The starting design is a helical minibinder of 94 residues, modelled against the YcgL domain-containing protein KDI52_06565 from a Xanthomonadales bacterium. Its second helix lies across the target's strands, while its first helix, the loop after the second helix and the C-terminus reach the surrounding target loops.

Target sequence: MICQVYRSDTKEGLYLYLSDNEQIEDLQPELLKLIGKYTHVMELDLNSRSQLAQADIEKVKQSLSENGYYLQFPPDPVKNVLKYT

Starting binder sequence: SGGGEERLRREQRELFREFKRKFRAARRAIRRDPTAPESLNKFRNLVAFFKINAFKGEYRRRAARLLRELRREYIRRAREAGDEELARRARYAQ

Predicted starting complex, target first:
């Protein structure tokens, strides 16, 4: 399972894992607004990793399959940003 | 310790090799011109690479040490250039 990893340029520690068959421009406007400006970090083959540093690899795989993306928030509890409605 | 443990050791070696390449590129850019947008971009990507991939054991200690040392150097060079906002961005990059 190949994904593309992006970092938010404006929200430190916010990472987007994007299914390789998705386009970042096609994400929901609310999600794009949350991420803001972004930069590509790496291509990641989830099947070639035993684990990830800060994310549950099985939850990442599930979210990519179900939703086409996964958001990794920074580990700061007071900065756990939920979706704005 | 069959194929699983050897595969994990190979994974860790490859991750650290890629980390070192990104580290050297970031360090070169920072030493050339800390205020260039390229320098902050390479540094932020190095940090991101460390935060995404699980480094273990000695590889984790070595990667974390290199990143910490480069962050200190970057902050110092930014302040020497009079760019306090850059120093703050280098400090809090994650």
């Amino acid at each position: 399972m190949i994904c593309q990893v992006y970092r938010s340029d404006t929200k430190e520690g916010l990472y987007l894992y994007l299914s390789d068959n998705e386009q970042i421009e096609d994400l929901q406007p609310e999600l794009l607004k949350l991420i803001g400006k972004y930069t590509h970090v790496m291509e990641l083959d989830l099947n070639s990793r035993s684990q990830l540093a800060q994310a549950d690899i099985e939850k990442v795989k599930q979210s990519l399959s179900e939703n086409g993306y996964y958001l990794q928030f920074p580990p700061d509890p007071v900065k756990n940003v939920l979706k704005y409605t | 310790s069959g194929g699983g443990e050897e595969r994990l050791r190979r994974e860790q070696r490859e991750l650290f090799r890629e980390f070192k390449r990104k580290f050297r590129a970031a360090r070169r850019a920072i030493r050339r011109d800390p205020t260039a947008p390229e320098s902050l971009n390479k540094f932020r990507n190095l940090v991101a690479f460390f935060k995404i991939n699980a480094f273990k054991g000695e590889y984790r200690r070595r990667a974390a040490r290199l990143l910490r040392e480069l962050r200190r150097e970057y902050i110092r060079r930014a302040r020497e250039a009079g760019d306090e906002e850059l120093a703050r961005r280098a400090r809090y990059a994650q």

All structures and binding effects here are computed, and would need experiments to confirm them. Mutations are always in the binder, and each trial is compared with the baseline, the best design up to that point.

Trial 1 is A48V/A54V. Binder Ala48, in the second helix, rests on target Tyr15 and Val41, and the binder's loop residue Ala54 lies against target Gln51 and Leu52. For this binder, the pair is predicted to hinder binding severely. Both valines keep those partners and Val54 adds target Ala53, but binder Arg44 loses its hold on target Ser8 and Asp9. Branching so close to the backbone may fit poorly at either site.

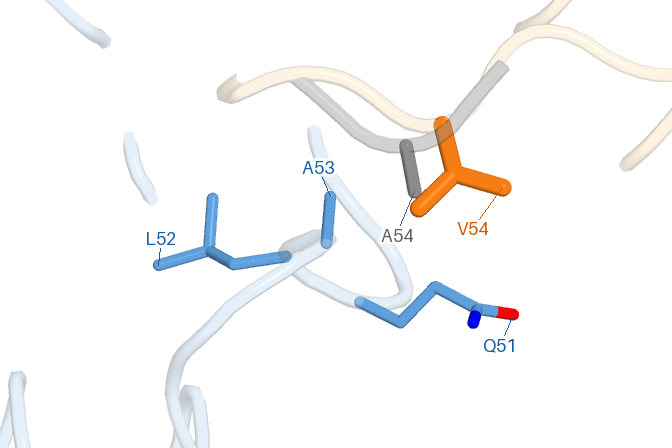
A54V beside target Gln51, Leu52 and Ala53, with the old side chain gray, the new one orange and target residues blue. Here and below, any dashes link polar atoms that lie close in one sampled model; only those that persist from model to model count as bonds in the text.

Trial 2, N41F/A48G, changes the second helix, where Asn41 hydrogen-bonds to target Arg7 and Ala48 sits on target Tyr15 and Val41. Here the mutations lower predicted binding. Phe41 leans on target Thr39 instead, Gly48 only grazes the alanine's partners, and binder Arg44 loses its bonds to target Ser8, Asp9 and Glu12. Giving up either the polar amide or the snug methyl group could be responsible.

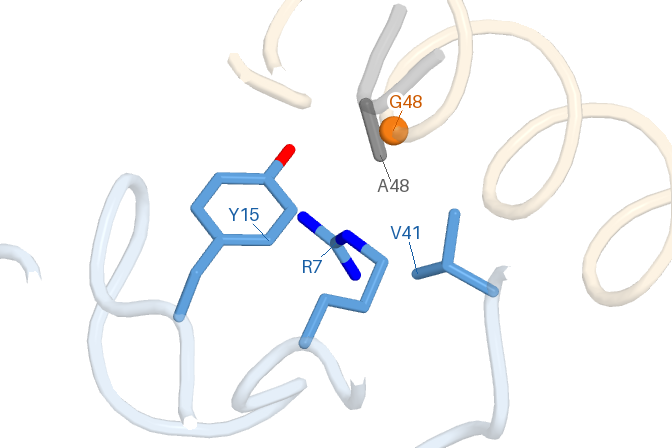
A48G with target Arg7, Tyr15 and Val41.

Trial 3 is N53W/Y92R. In the binder's loop, Asn53 touches target Met42 and hydrogen-bonds to target Arg49, while Tyr92, in the fourth helix, brushes target Glu12. With both mutations in place, predicted binding is much weaker than for the baseline. Trp53 lies against target Leu44, Arg49 and Leu52, and Arg92 stays marginal. Binder Glu11 and Lys56 lose packing contacts, so the large ring may disturb its surroundings, though its effect is not isolated.

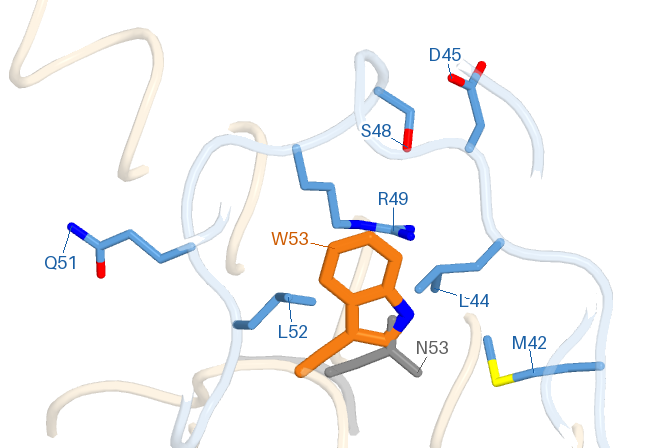
N53W among target Met42, Leu44, Arg49, Gln51 and Leu52.

Trial 4, N53I, replaces only that asparagine, the partner of target Met42 and Arg49. For this binder, the mutation is predicted to be about binding-neutral. Ile53 keeps the Met42 contact without the hydrogen bond, and binder Glu11 loses its contacts with target Arg49 and Ser50. A medium-sized hydrophobic side chain beside the methionine may make up for what is lost.

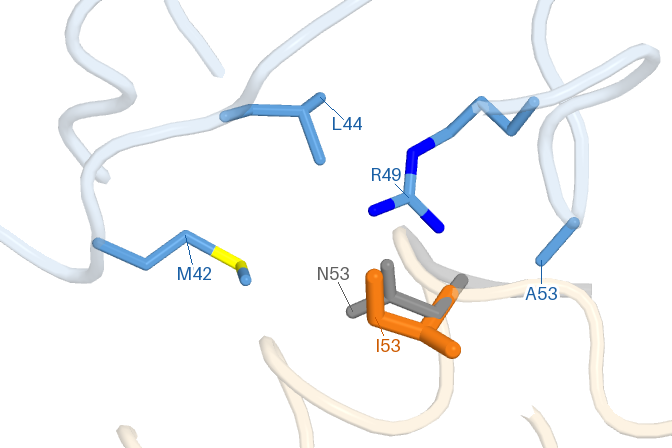
N53I with target Met42, Leu44, Arg49 and Ala53.

Trial 5 is E11G, in the first helix, where Glu11 lies along target Arg49 and hydrogen-bonds to the backbone of target Ser50. Here the mutation lowers predicted binding sharply. Gly11 makes no lasting contact, and binder Lys56 loses its hydrogen bond to target Gln51. Since the glutamate's contacts lapse harmlessly in trial 4, the cost may lie in removing a negative charge near Arg49, or in glycine loosening the helix.

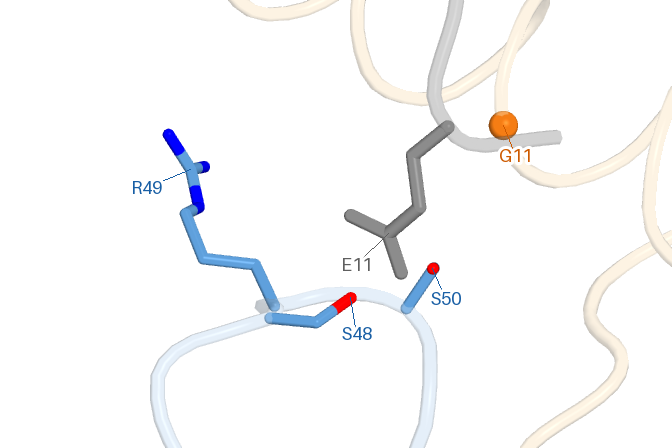
E11G opposite target Ser48, Arg49 and Ser50.

Trial 6, E11Y/A48F, puts aromatic rings in place of Glu11, at target Arg49 and Ser50, and Ala48, on target Tyr15 and Val41. With these in place, predicted binding is far weaker than for the baseline. The binder has no reliable placement, so new contacts cannot be read. Lost charge at position 11 and crowding at position 48 are both plausible causes.

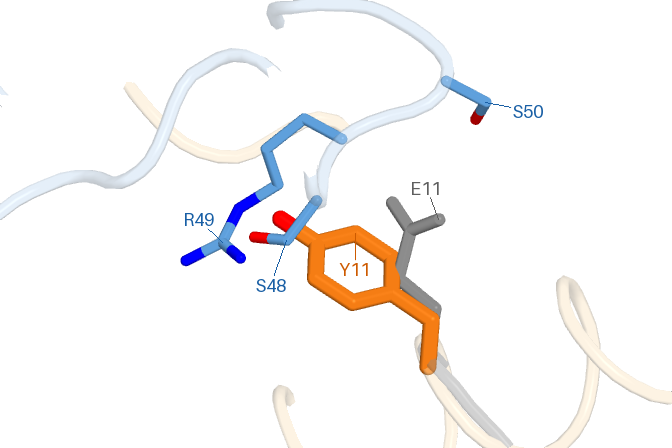
E11Y, laid onto the earlier design's pose, with target Ser48, Arg49 and Ser50.

Trial 7 is N41M, which replaces the asparagine that hydrogen-bonds to target Arg7. For this binder, the mutation is predicted to hinder binding. Met41 only skims Arg7, and binder Gln94 loses its backbone bond to target Gly13. As with phenylalanine in trial 2, a nonpolar side chain probably makes a poor substitute for an amide oxygen that accepts a hydrogen bond from arginine.

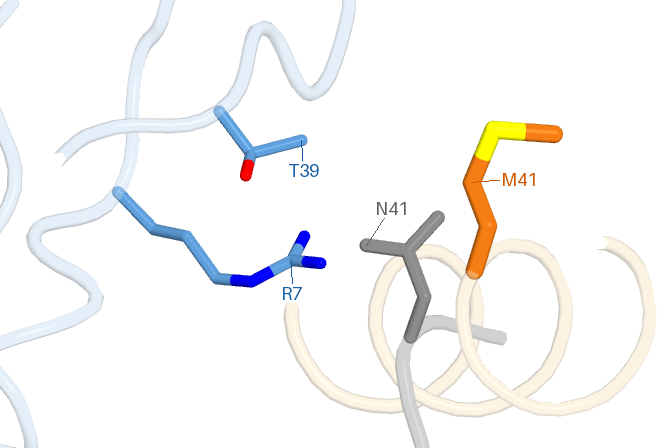
N41M near target Arg7 and Thr39.

Trial 8 is R44Q, in the second helix. Arg44 lies against target Arg7 and Asp9, hydrogen-bonds to the backbone of target Ser8 and Asp9, and forms a salt bridge with target Glu12. Here the mutation keeps predicted binding roughly steady. Gln44 touches only Arg7, now with a hydrogen bond. That bond, and relief from having two positive charges side by side, may offset the lost network.

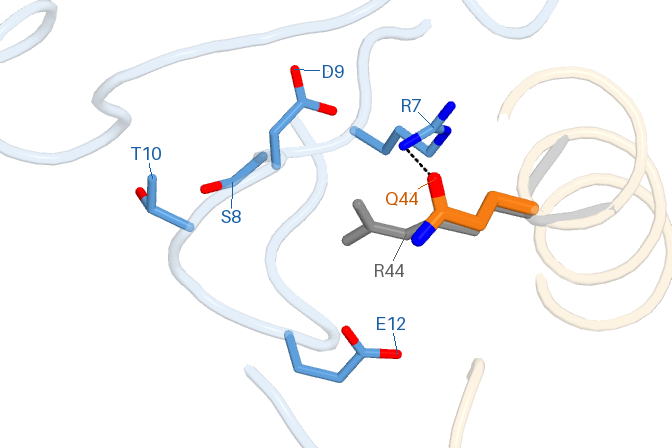
R44Q with target Arg7, Ser8, Asp9 and Glu12.

Trial 9 is E11S/A93V. Glu11 meets target Arg49 and Ser50, and Ala93, near the binder's C-terminus, just reaches target Glu12. With the pair in place, predicted binding is much weaker than for the baseline. The complex cannot be modelled with confidence. Serine is polar but lacks glutamate's reach and charge, which fits trial 5, although the valine may contribute.

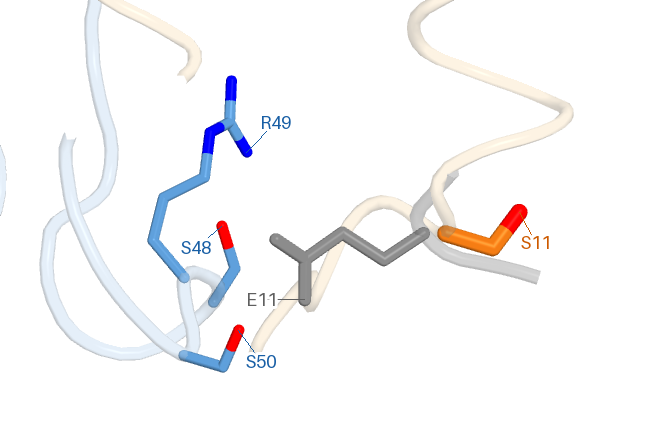
E11S, laid onto the earlier design's pose, opposite target Ser48, Arg49 and Ser50.

Trial 10, N45D/I52F, alters the second helix. Asn45 hydrogen-bonds to target Arg7, and Ile52 nestles against target Val5 and Met42 while its backbone bonds to that of target Ala53. For this binder, the mutations are predicted to hinder binding greatly. No dependable pose emerges. Aspartate could in principle pair with Arg7, so a rigid ring overfilling the isoleucine's site is a tempting explanation, but the two effects cannot be separated.

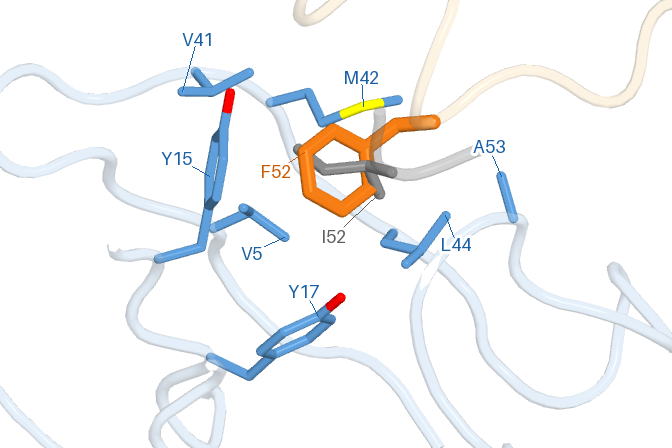
I52F among target Val5, Tyr15, Tyr17, Met42 and Ala53.

Trial 11 is R44M/N53P. Arg44 engages target Arg7, Ser8, Asp9 and Glu12, and Asn53 meets target Met42 and Arg49. Here the pair lowers predicted binding steeply. The binder's position is again uncertain. Each site has tolerated another residue, so these particular replacements may be at fault: methionine lacks glutamine's polar tip, and proline constrains the loop backbone.

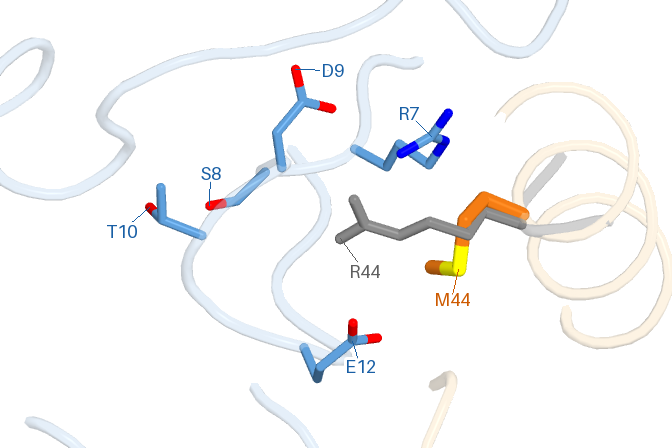
R44M, laid onto the earlier design's pose, with target Arg7, Ser8, Asp9 and Glu12.

Trial 12, K22R/A25E, changes the first helix, where Lys22 grazes target Val41 and Ala25 has no regular partner. With these in place, predicted binding is stronger than for the baseline. Arg22 hydrogen-bonds to the backbone of target Val41, binder Asn45 gains contact with that valine, and Glu25 stays clear of the target. Arginine's longer reach to the strand is a plausible reason, though it is not tested alone. Both mutations are carried forward.

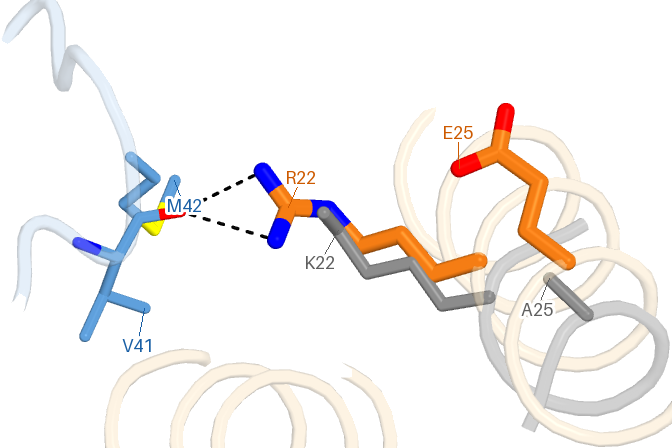
K22R/A25E with target Val41 and Met42.

Trial 13 is A54V/R89Q. Ala54 lies against target Gln51 and Leu52, and Arg89, in the fourth helix, lightly touches target Asp9. For this binder, the pair is predicted to hinder binding severely. Val54 again adds target Ala53, but Gln89 makes no stable contact and binder Ile52 leaves target Val5. The echo of trial 1 casts suspicion on valine's branching, though removing a positive charge near Asp9 could also matter.

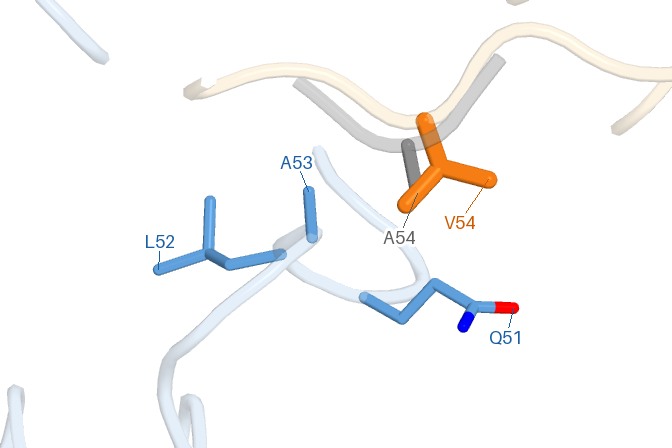
A54V against target Gln51, Leu52 and Ala53.

Trial 14 is K51I/A54F. Lys51, late in the second helix, rests on target Tyr15, and Ala54 on target Gln51 and Leu52. Here the mutations leave predicted binding about level, and are not kept. Ile51 touches target Tyr15 and Gln54, while Phe54 only brushes target Ala53. Binder Phe55 now meets target Gln51 and Ala53, perhaps compensating for the alanine's contacts and for a hydrogen bond lost by binder Lys56.

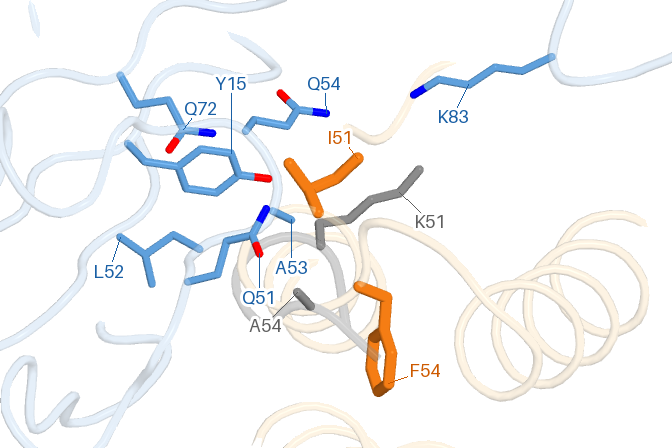
K51I/A54F with target Tyr15, Gln51, Leu52, Ala53 and Gln54.

Trial 15, R60G/R91L, replaces arginines in the third and fourth helices, neither in sustained contact with the target. With the pair in place, predicted binding is stronger than for the baseline. The new residues make no sustained contact either, so the interface does not explain the gain. The binder's reduced positive charge or a change in its own fold might. Both mutations join the baseline.

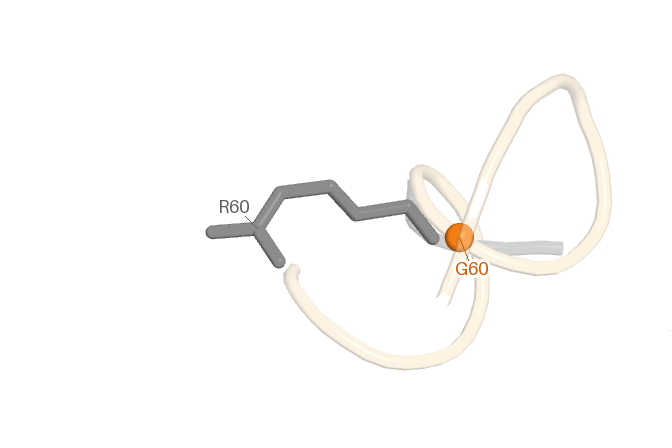
R60G, with no target residue close enough to be drawn.

Trial 16 is A54Q/Y92N. Ala54 sits against target Gln51 and Leu52, and Tyr92 is at the fringe of target Glu12. For this binder, the mutations are predicted to hinder binding greatly. The binder adopts a different pose, with Gln54 against target Pro74 and bonded to the backbone of target Pro75, and Asn92 out of contact. These new contacts apparently do not replace the original fit, and either mutation could drive the move.

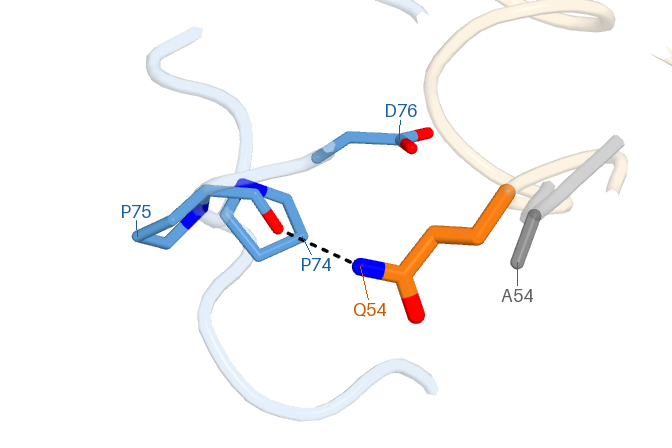
A54Q, with the old binder laid onto the new pose, near target Pro74, Pro75 and Asp76.

Trial 17 is A54F alone, replacing the alanine beside target Gln51 and Leu52. Here the mutation keeps predicted binding about steady, and is not retained. Phe54 makes only glancing contact with target Ala53. Binder Phe55 takes up target Gln51 as binder Lys56 lets go, and binder Leu15 reaches target Arg49. The loop seems able to trade contacts around a ring, so size alone is unlikely to explain the results with valine or glutamine.

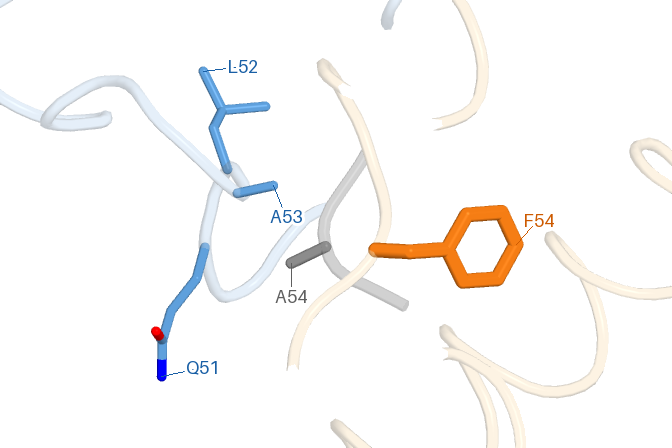
A54F with target Gln51, Leu52 and Ala53.

Trial 18, K51S, shortens the lysine that lies on target Tyr15. With serine in place, predicted binding is stronger than for the baseline. Ser51 only skims target Tyr15, Ala53 and Gln54, while binder Ile52 gains target Tyr17 and releases target Val41. A small side chain may let the neighbouring isoleucine settle better, room that the bulkier Ile51 of trial 14 might not provide. The mutation is carried forward.

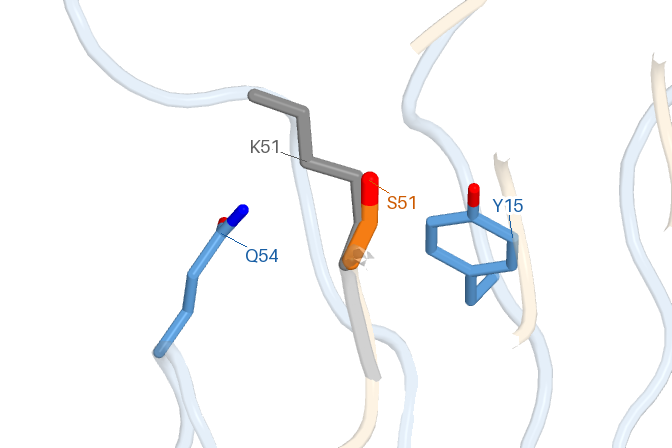
K51S between target Tyr15 and Gln54.

Trial 19 is E11V. In this baseline, Glu11 lies along target Arg49 and hydrogen-bonds to both the backbone and side chain of target Ser50. For this binder, the mutation is predicted to hinder binding severely. The pose shifts, putting Val11 against target Leu31 and Tyr69, and binder Asn41, Asn45 and Ile52 lose contacts with the target's strands. The glutamate's charge and polar reach probably help hold the binder in register.

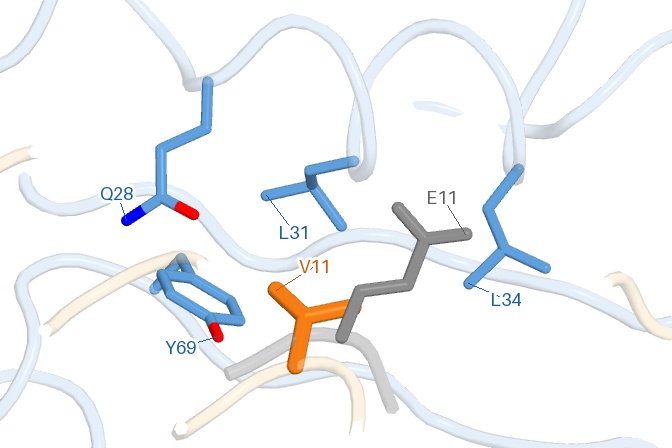
E11V, with the old binder laid onto the new pose, near target Gln28, Leu31, Leu34 and Tyr69.

The best design is that of trial 18, which carries K22R/A25E/K51S/R60G/R91L. Its interface is modelled with confidence, and its predicted binding is far stronger than that of the starting design.

Final binder sequence: SGGGEERLRREQRELFREFKRRFREARRAIRRDPTAPESLNKFRNLVAFFSINAFKGEYGRRAARLLRELRREYIRRAREAGDEELARRALYAQ

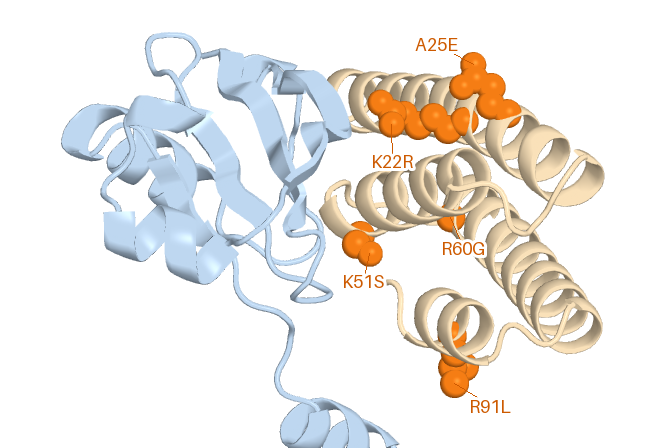
The whole final complex, with the target pale blue, the binder pale orange and side chains that differ from the start as orange spheres.

Against this target, the predictions favor a compact hydrophobic centre. Binder Ala48 covers target Tyr15 and Val41, binder Phe49 meets target Met42, and binder Ile52 lies among target Val5, Tyr15, Tyr17 and Met42, with a small serine beside it at position 51. Replacing Ala48 or Ile52 goes with weaker predicted binding, though always alongside another mutation.

Around that centre, the predictions favor polar partners. The clearest case is binder Glu11 at target Arg49 and Ser50, where every replacement tried fares far worse. Binder Asn41 and Asn45 offer amides to target Arg7, and binder Arg22 reaches the backbone of target Val41. In the final model, binder Arg44 and Arg89 face target Asp9 and Glu12, and binder Gln94 ties down the backbone around target Gly13.

There is room for glutamine at binder position 44, isoleucine at 53 and phenylalanine at 54, without predicted gain. The predictions argue against losing Glu11 or making position 41 nonpolar and, less firmly because the evidence comes from pairs, against tryptophan or proline at 53 and valine or glutamine at 54.